Student: The target is a gammaproteobacterial ribosome hibernation-promoting factor of the HPF/YfiA family: MDVTDALRDYVGEKLSRLERHFDKITNVQVIMEVEKLKQKIEATLRIAGGEIVANAEHEDMYAAIDLLIDKLDRQ

The starting binder is a nanobody, numbered sequentially rather than by an antibody scheme: EVQLVESGGGLVQPGGSLRLSCTASGMDVSYNEIGWYRQAPGNQRELAATISNTGFTIYADSVKGRFTISRDKNTVYLQMNSLKPEDTAVYYCHLRIKDRGGSSSHYWGQGTQVTVSS

The predicted pose of the binder on its target:
Amino acid sequence: MDVTDALRDYVGEKLSRLERHFDKITNVQVIMEVEKLKQKIEATLRIAGGEIVANAEHEDMYAAIDLLIDKLDRQ
Amino acid sequence: EVQLVESGGGLVQPGGSLRLSCTASGMDVSYNEIGWYRQAPGNQRELAATISNTGFTIYADSVKGRFTISRDKNTVYLQMNSLKPEDTAVYYCHLRIKDRGGSSSHYWGQGTQVTVSS
């Protein structure tokens, strides 16, 4: 898997904004997959009251991350 | 001077387990990105798992559910379960330190060989 510094920083930046929306995030796990035509990302957030899981895919990984964050924001 | 020392590699049958460790010396790296990359012969080095400077974990999908990264102070561990021949590679400990200008310095261990074969 080819995950760059910029991608990891982008994910970290976007996830840090979510802390305002959830009661005490204690753990975050991200899974990334890079395929020719699809970029996939999954996140599992451990929060007060349980876990939240979301995933997204897109032709561009930055777009996939944006979609993932939108899904997490709606929960 | 930062130095990374890996251990734990070896030869194992498919389905087996290994635990890699990497200890950083020369500075406190508790708040730096540290993890594991791997390189099979003829391939480019790729991420297996890393712990970000803010503490979240990133895994490649190819190791999802089988590898677990953890850290205790200056030592990072990679627990590798349900190993497959495709996991055969040299595993490198990787440390990333961001400088004040936004650029990063990258440090690599010497690598430890993992071979999964019947």

How does it sit?

Tutor: All the structures and binding effects here are computed, not measured. The binder's CDR2 pairs backbone to backbone with a target strand from V28 to M32. Binder F56 lies between that strand and a helix, whose D5, R8 and D9 meet charged side chains from CDR1 and CDR3. Each design makes swaps in the best binder so far, the parent.

Student: Binder T54 has no steady contact. Would you keep T54K or drop it?

Tutor: Either way; predicted binding hardly shifts. The lysine hydrogen-bonds to target S16, apparently adding little, and the parent stays.

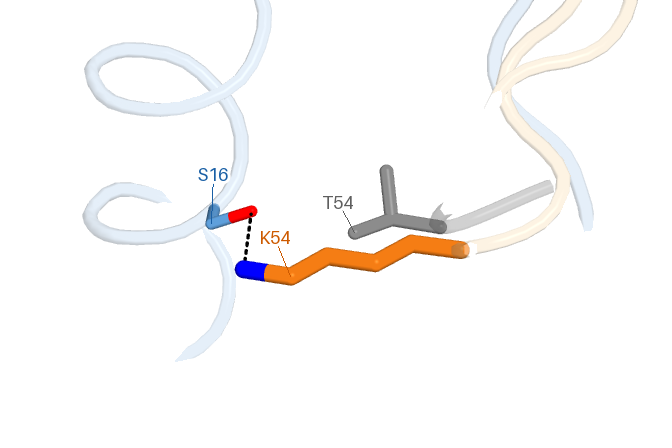
T54K beside target S16, with the old side chain gray, the new one orange and the target blue. Throughout, dashed lines are the polar contacts of just the one model drawn; the text goes by what most predictions agree on, which may be fewer bonds.

Student: Binder H94 only grazes target R8. After H94Q, does binding go down?

Tutor: No, it is predicted to go up, and this becomes the parent. Glutamine also just grazes R8. Binder T50 now meets R8 and I58 reaches target V30, so the benefit may be indirect.

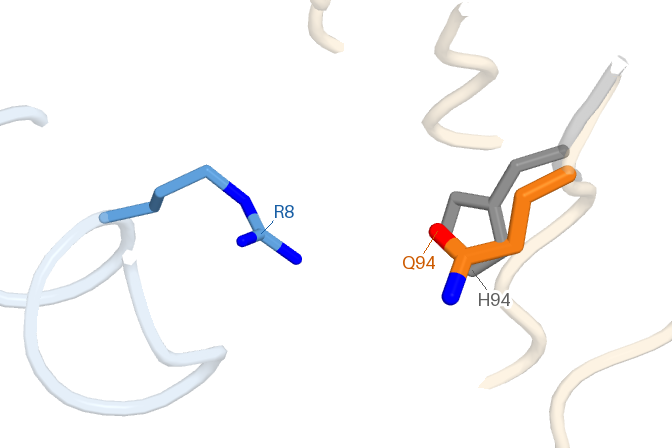
H94Q beside target R8.

Student: Binder I58 touches target R8, V30 and M32, and R96 salt-bridges to target D5 and D9. Does I58V with R96Y bind less or more avidly?

Tutor: Far less avidly, by prediction, with no reliable placement on the target. Lost packing and lost charge pairing are both plausible causes.

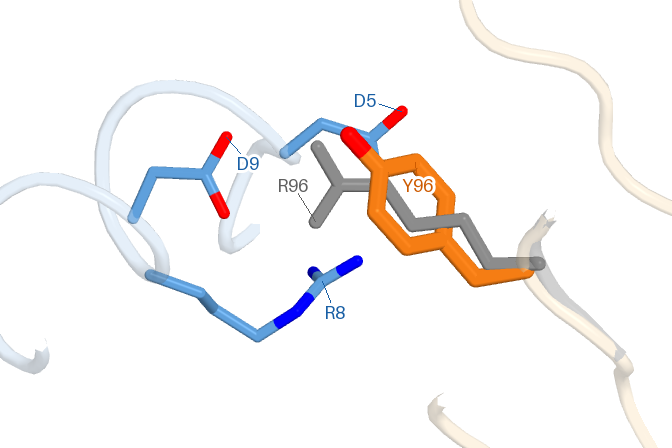
R96Y overlaid on the parent's pose, with target D5, R8 and D9.

Student: Binder F56 nestles among target V11, G12, L15, V28 and V30. Is F56Y worth it?

Tutor: Not for binding; no real change is expected, so the parent stays. The hydroxyl bonds to the target backbone at R8 and G12 while the V30 contact goes, perhaps an even trade.

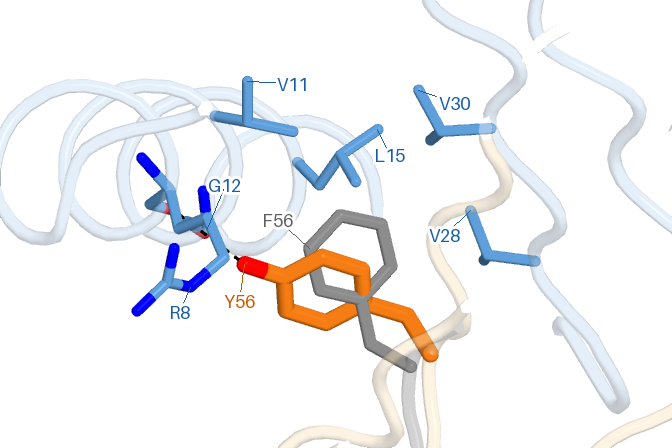
F56Y with target R8, V11, G12, L15, V28 and V30.

Student: Binder E33 salt-bridges to target R8, which I58 also touches. What is the expected effect of E33W with I58Y?

Tutor: Greatly diminished binding is expected, and no dependable pose emerges. Two large rings may crowd R8 while removing its countercharge.

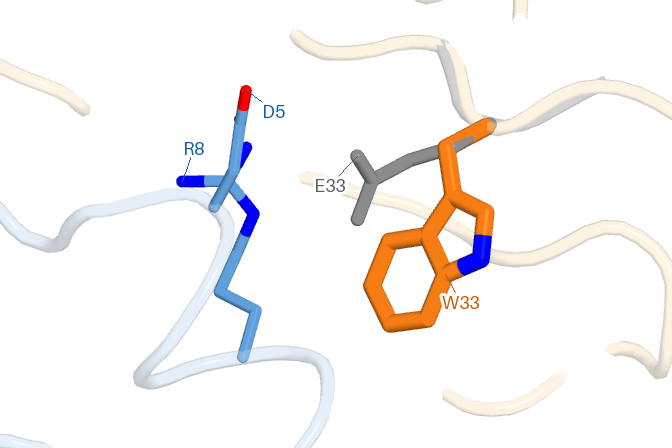
E33W overlaid on the parent's pose, with target D5 and R8.

Student: Binder Y59 rests on target Q29 and pairs with the backbone of V30 and M32. Keep Y59H or drop it?

Tutor: Either way; modelled binding stays about level, and the parent stands. Histidine adds a hydrogen bond to Q29 and touches target I31. The unchanged backbone pairing may matter more.

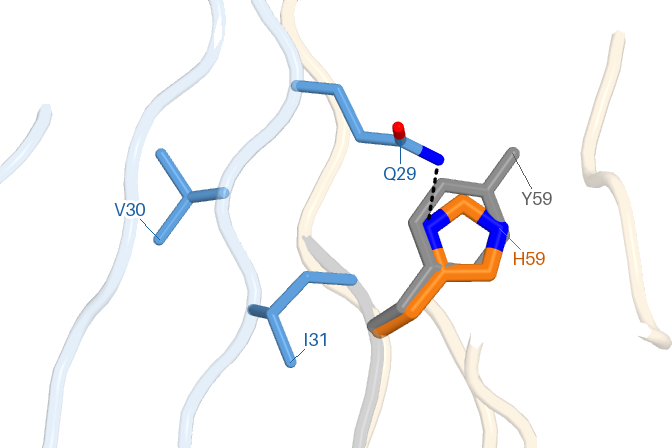
Y59H with target Q29, V30 and I31.

Student: Binder F56 spans the target's helix and strand, and Y59 leans on target Q29. Does binding go down with F56G and Y59W?

Tutor: Yes, it is predicted to. Tryptophan keeps the pairing and reaches target I31, but glycine merely brushes target V28. Losing the ring's hydrophobic packing is the likelier cause, though neither swap is isolated.

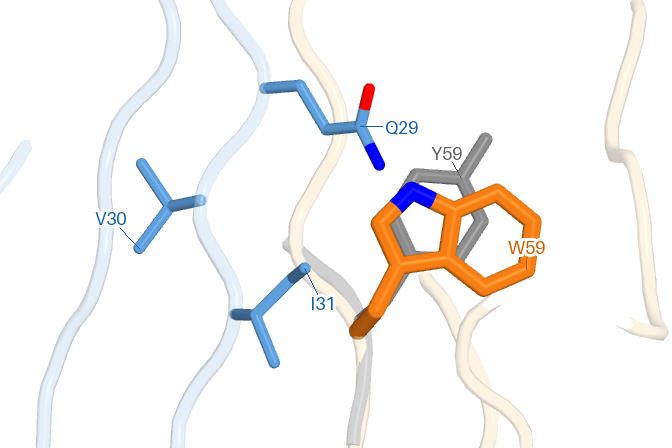
Y59W with target Q29, V30 and I31.

Student: Binder T57 pairs with the backbone of target V28 and V30, and R96 bridges target D5 and D9. Is T57E with R96Y less or more avid?

Tutor: Less avid, as modelled. Glutamate gains hydrogen bonds to target N27 and Q29, and tyrosine bonds to D9, but the missing salt bridges may outweigh these.

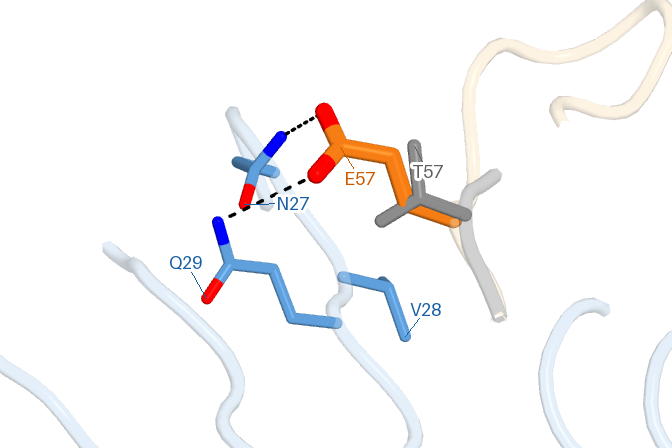
T57E with target N27, V28 and Q29.

Student: Binder F56 lies against target G12 and L15, with T57 along the strand. Is combining F56Y and T57E worth it?

Tutor: Probably, yes. A gain is predicted, and both enter the parent. Tyrosine now hydrogen-bonds to target E19 and the S16 backbone, and glutamate to the amides of target N27 and Q29. Since F56Y alone changes little, the glutamate or the combination seems responsible.

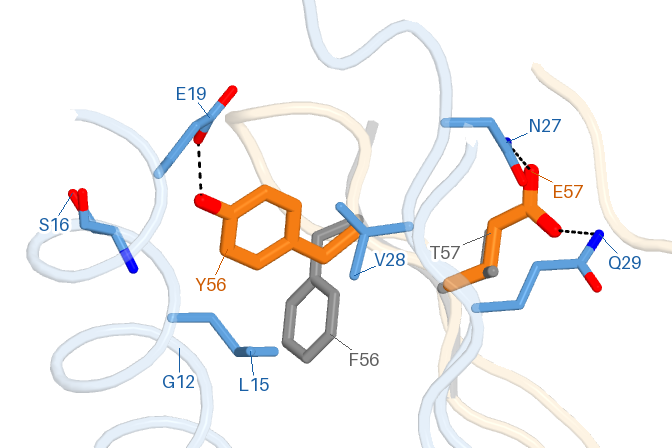
F56Y and T57E with target G12, L15, S16, E19, N27, V28 and Q29.

Student: Binder Y56 also covers target G12, L15 and V28. What should I expect from Y56R?

Tutor: Much weaker predicted binding, without a trustworthy pose. Although target E19 is nearby, a flexible, charged arginine probably cannot replace a ring on this largely nonpolar patch.

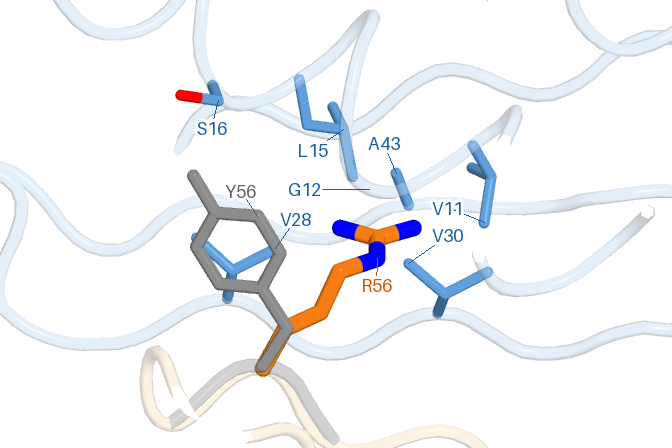
Y56R overlaid on the parent's pose, with target residues including G12, L15 and V28.

Student: Binder I34 and S103 make no lasting contact. Keep I34M with S103Y, or drop it?

Tutor: Drop it; predicted binding suffers. Neither new residue engages the target, so the contacts don't explain the loss.

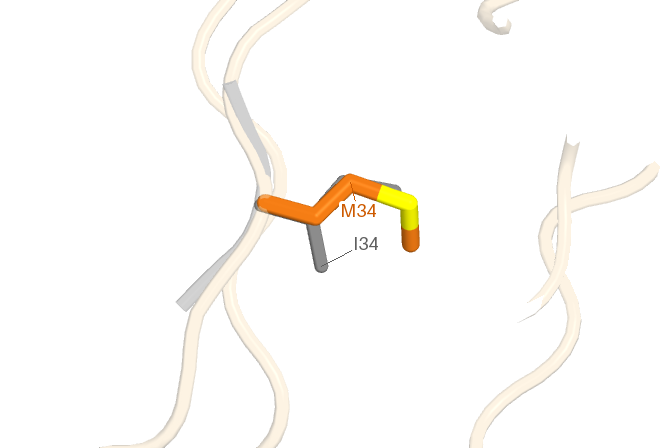
I34M, with no target residue near enough to draw.

Student: Binder S52 and T54 also lack steady contacts. After S52T with T54K, does binding go down?

Tutor: No, it goes up in the prediction, and both are carried forward. Threonine stays clear, while lysine lies along target G12, E13 and S16, salt-bridging to E13. That bridge may help, but T54K alone is neutral in the starting design, so it may depend on S52T or the intervening swaps.

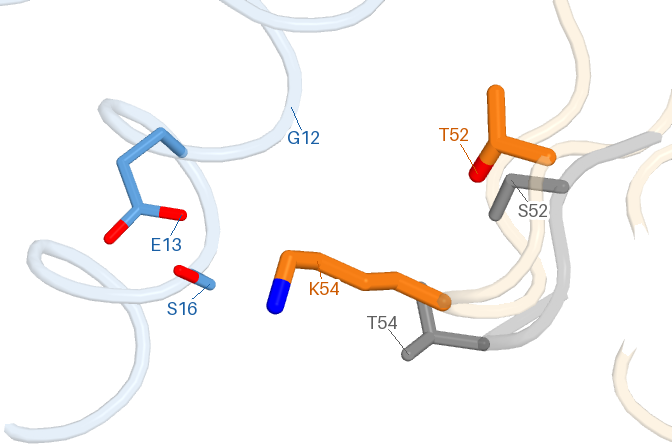
T54K and S52T with target G12, E13 and S16.

Student: Binder Y59 sits on target Q29, and K98 salt-bridges to target D9. Does Y59D with K98D bind less or more avidly?

Tutor: Far less avidly, as computed. Binder D59 keeps the backbone pairing and bonds to Q29, but D98 loses the bridge and E57 loses its side-chain hydrogen bonds. Extra negative charge probably suits neither neighborhood.

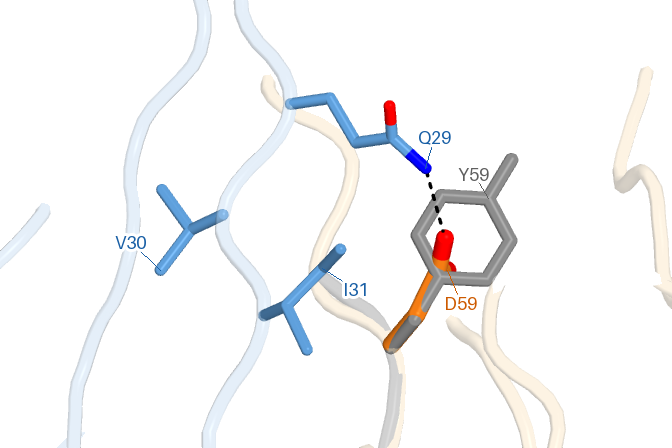
Y59D with target Q29, V30 and I31.

Student: Binder E33 pairs with target R8 but sits near the like-charged target D9. Is E33T worth it?

Tutor: Probably not; binding is predicted to fall sharply. Threonine still touches R8 without a salt bridge, and binder K54 loses its bridge to target E13. The attraction seems worth more than relief from the repulsion.

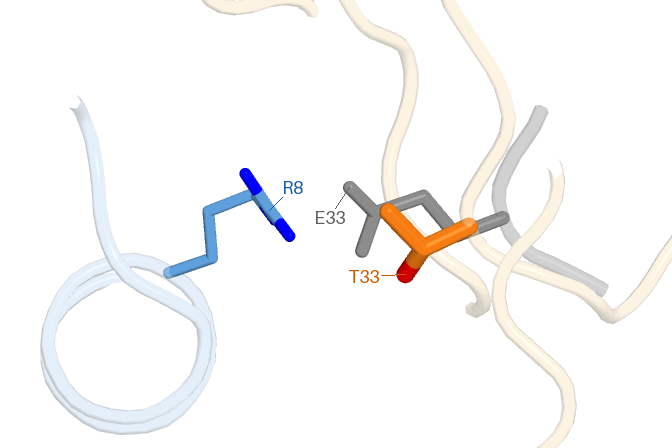
E33T beside target R8.

Student: Binder Y56 hydrogen-bonds to target S16 and E19, and R96 pairs with target D5 and D9. What is the expected effect of Y56F with R96Y?

Tutor: It is expected to diminish binding. Both rings make contact, and tyrosine bonds to D9, but those earlier bonds and bridges vanish, as does binder K54's bridge. Either swap could be responsible.

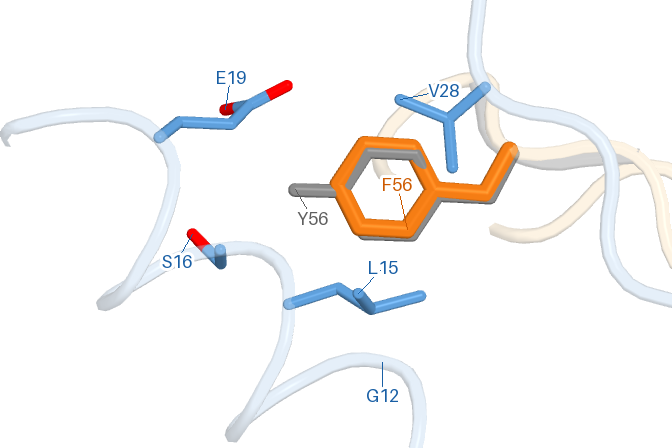
Y56F with target G12, L15, S16, E19 and V28.

Student: Binder E57 bonds to target N27 and Q29, while S104 skims target D5. Keep E57S with S104Y, or drop it?

Tutor: Drop it; modelled binding suffers badly. Tyrosine gains contact with target D5 and D9, but serine keeps only the backbone pairing, and binder K54's bridge goes. Those polar losses probably dominate.

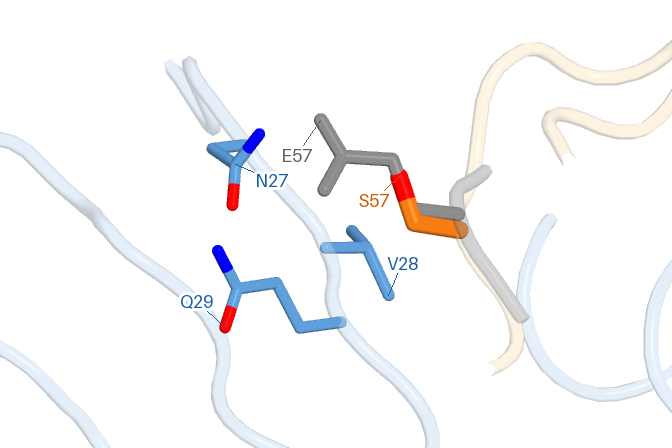
E57S with target N27, V28 and Q29.

Student: Binder I58 touches target R8 and M32, and R96 bridges target D5 and D9. Is I58L with R96W less or more avid?

Tutor: Far less avid, by prediction. Leucine adds target V30, and tryptophan lies across D5, R8 and D9 without salt bridges. Packing seems a poor substitute for charge here, though leucine may share the blame.

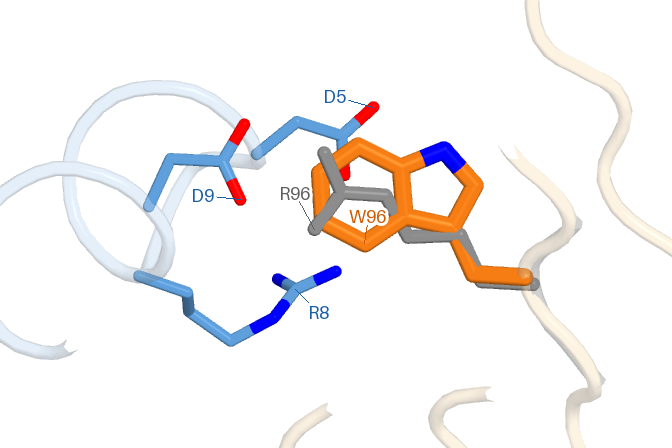
R96W with target D5, R8 and D9.

Student: Binder E57's side chain reaches target N27 and Q29. After E57N, does binding go down?

Tutor: Yes, predicted binding goes down. The backbone pairing survives, but the side-chain bonds do not, suggesting that glutamate's reach or charge matters.

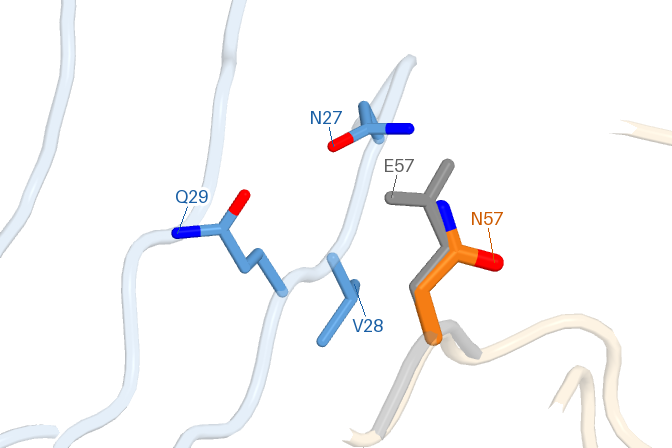
E57N with target N27, V28 and Q29.

Student: Binder Y56 contacts target G12, L15, S16, E19 and V28, while S104 brushes target D5. Is Y56S with S104G worth it?

Tutor: Probably not; a steep fall is predicted. Serine retains only V28, and glycine makes no steady contact. The missing ring is the likelier cause, although glycine could also loosen CDR3.

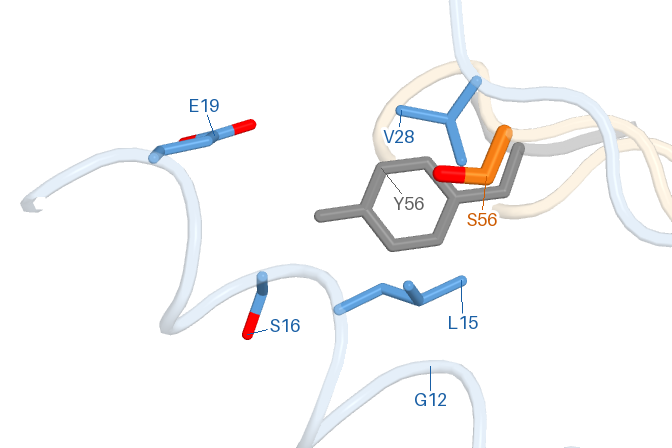
Y56S with target G12, L15, S16, E19 and V28.

Student: Which design is best overall?

Tutor: The one carrying S52T, T54K, F56Y, T57E and H94Q, predicted to bind far better than the start, with a confidently modelled interface: EVQLVESGGGLVQPGGSLRLSCTASGMDVSYNEIGWYRQAPGNQRELAATITNKGYEIYADSVKGRFTISRDKNTVYLQMNSLKPEDTAVYYCQLRIKDRGGSSSHYWGQGTQVTVSS

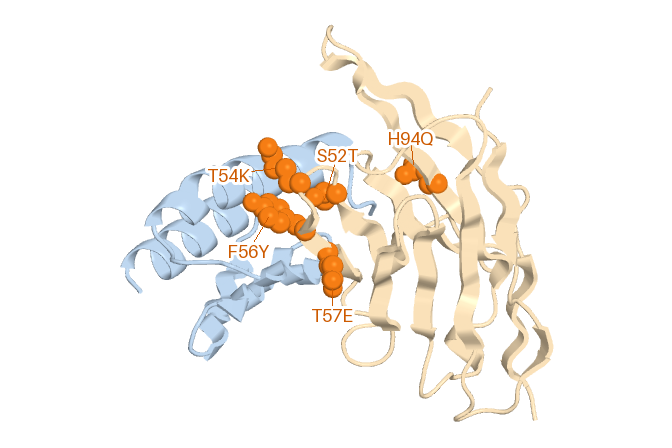
The final complex, with the target pale blue, the binder pale orange and changed side chains as orange spheres.

Student: What does this target want from a binder?

Tutor: The predictions favor backbone pairing with its strand through binder positions 57, 59 and 61, with glutamate at 57 reaching target N27 and Q29. They favor an aromatic ring at 56, between strand and helix, and complementary charges along the helix: binder E33 for target R8, and binder R96 and K98 for the target's D5 and D9 patch. Lysine at 54, facing target E13, is favored together with threonine at 52, and glutamine at 94 helps for less clear reasons. Position 59 tolerates histidine.

They argue against a small or positively charged residue at 56, a shorter, neutral one at 57, and giving up salt bridges for bulk. Retaining binder I58, R96 and K98 is the cautious choice, since every design changing them fares worse, though always alongside another swap.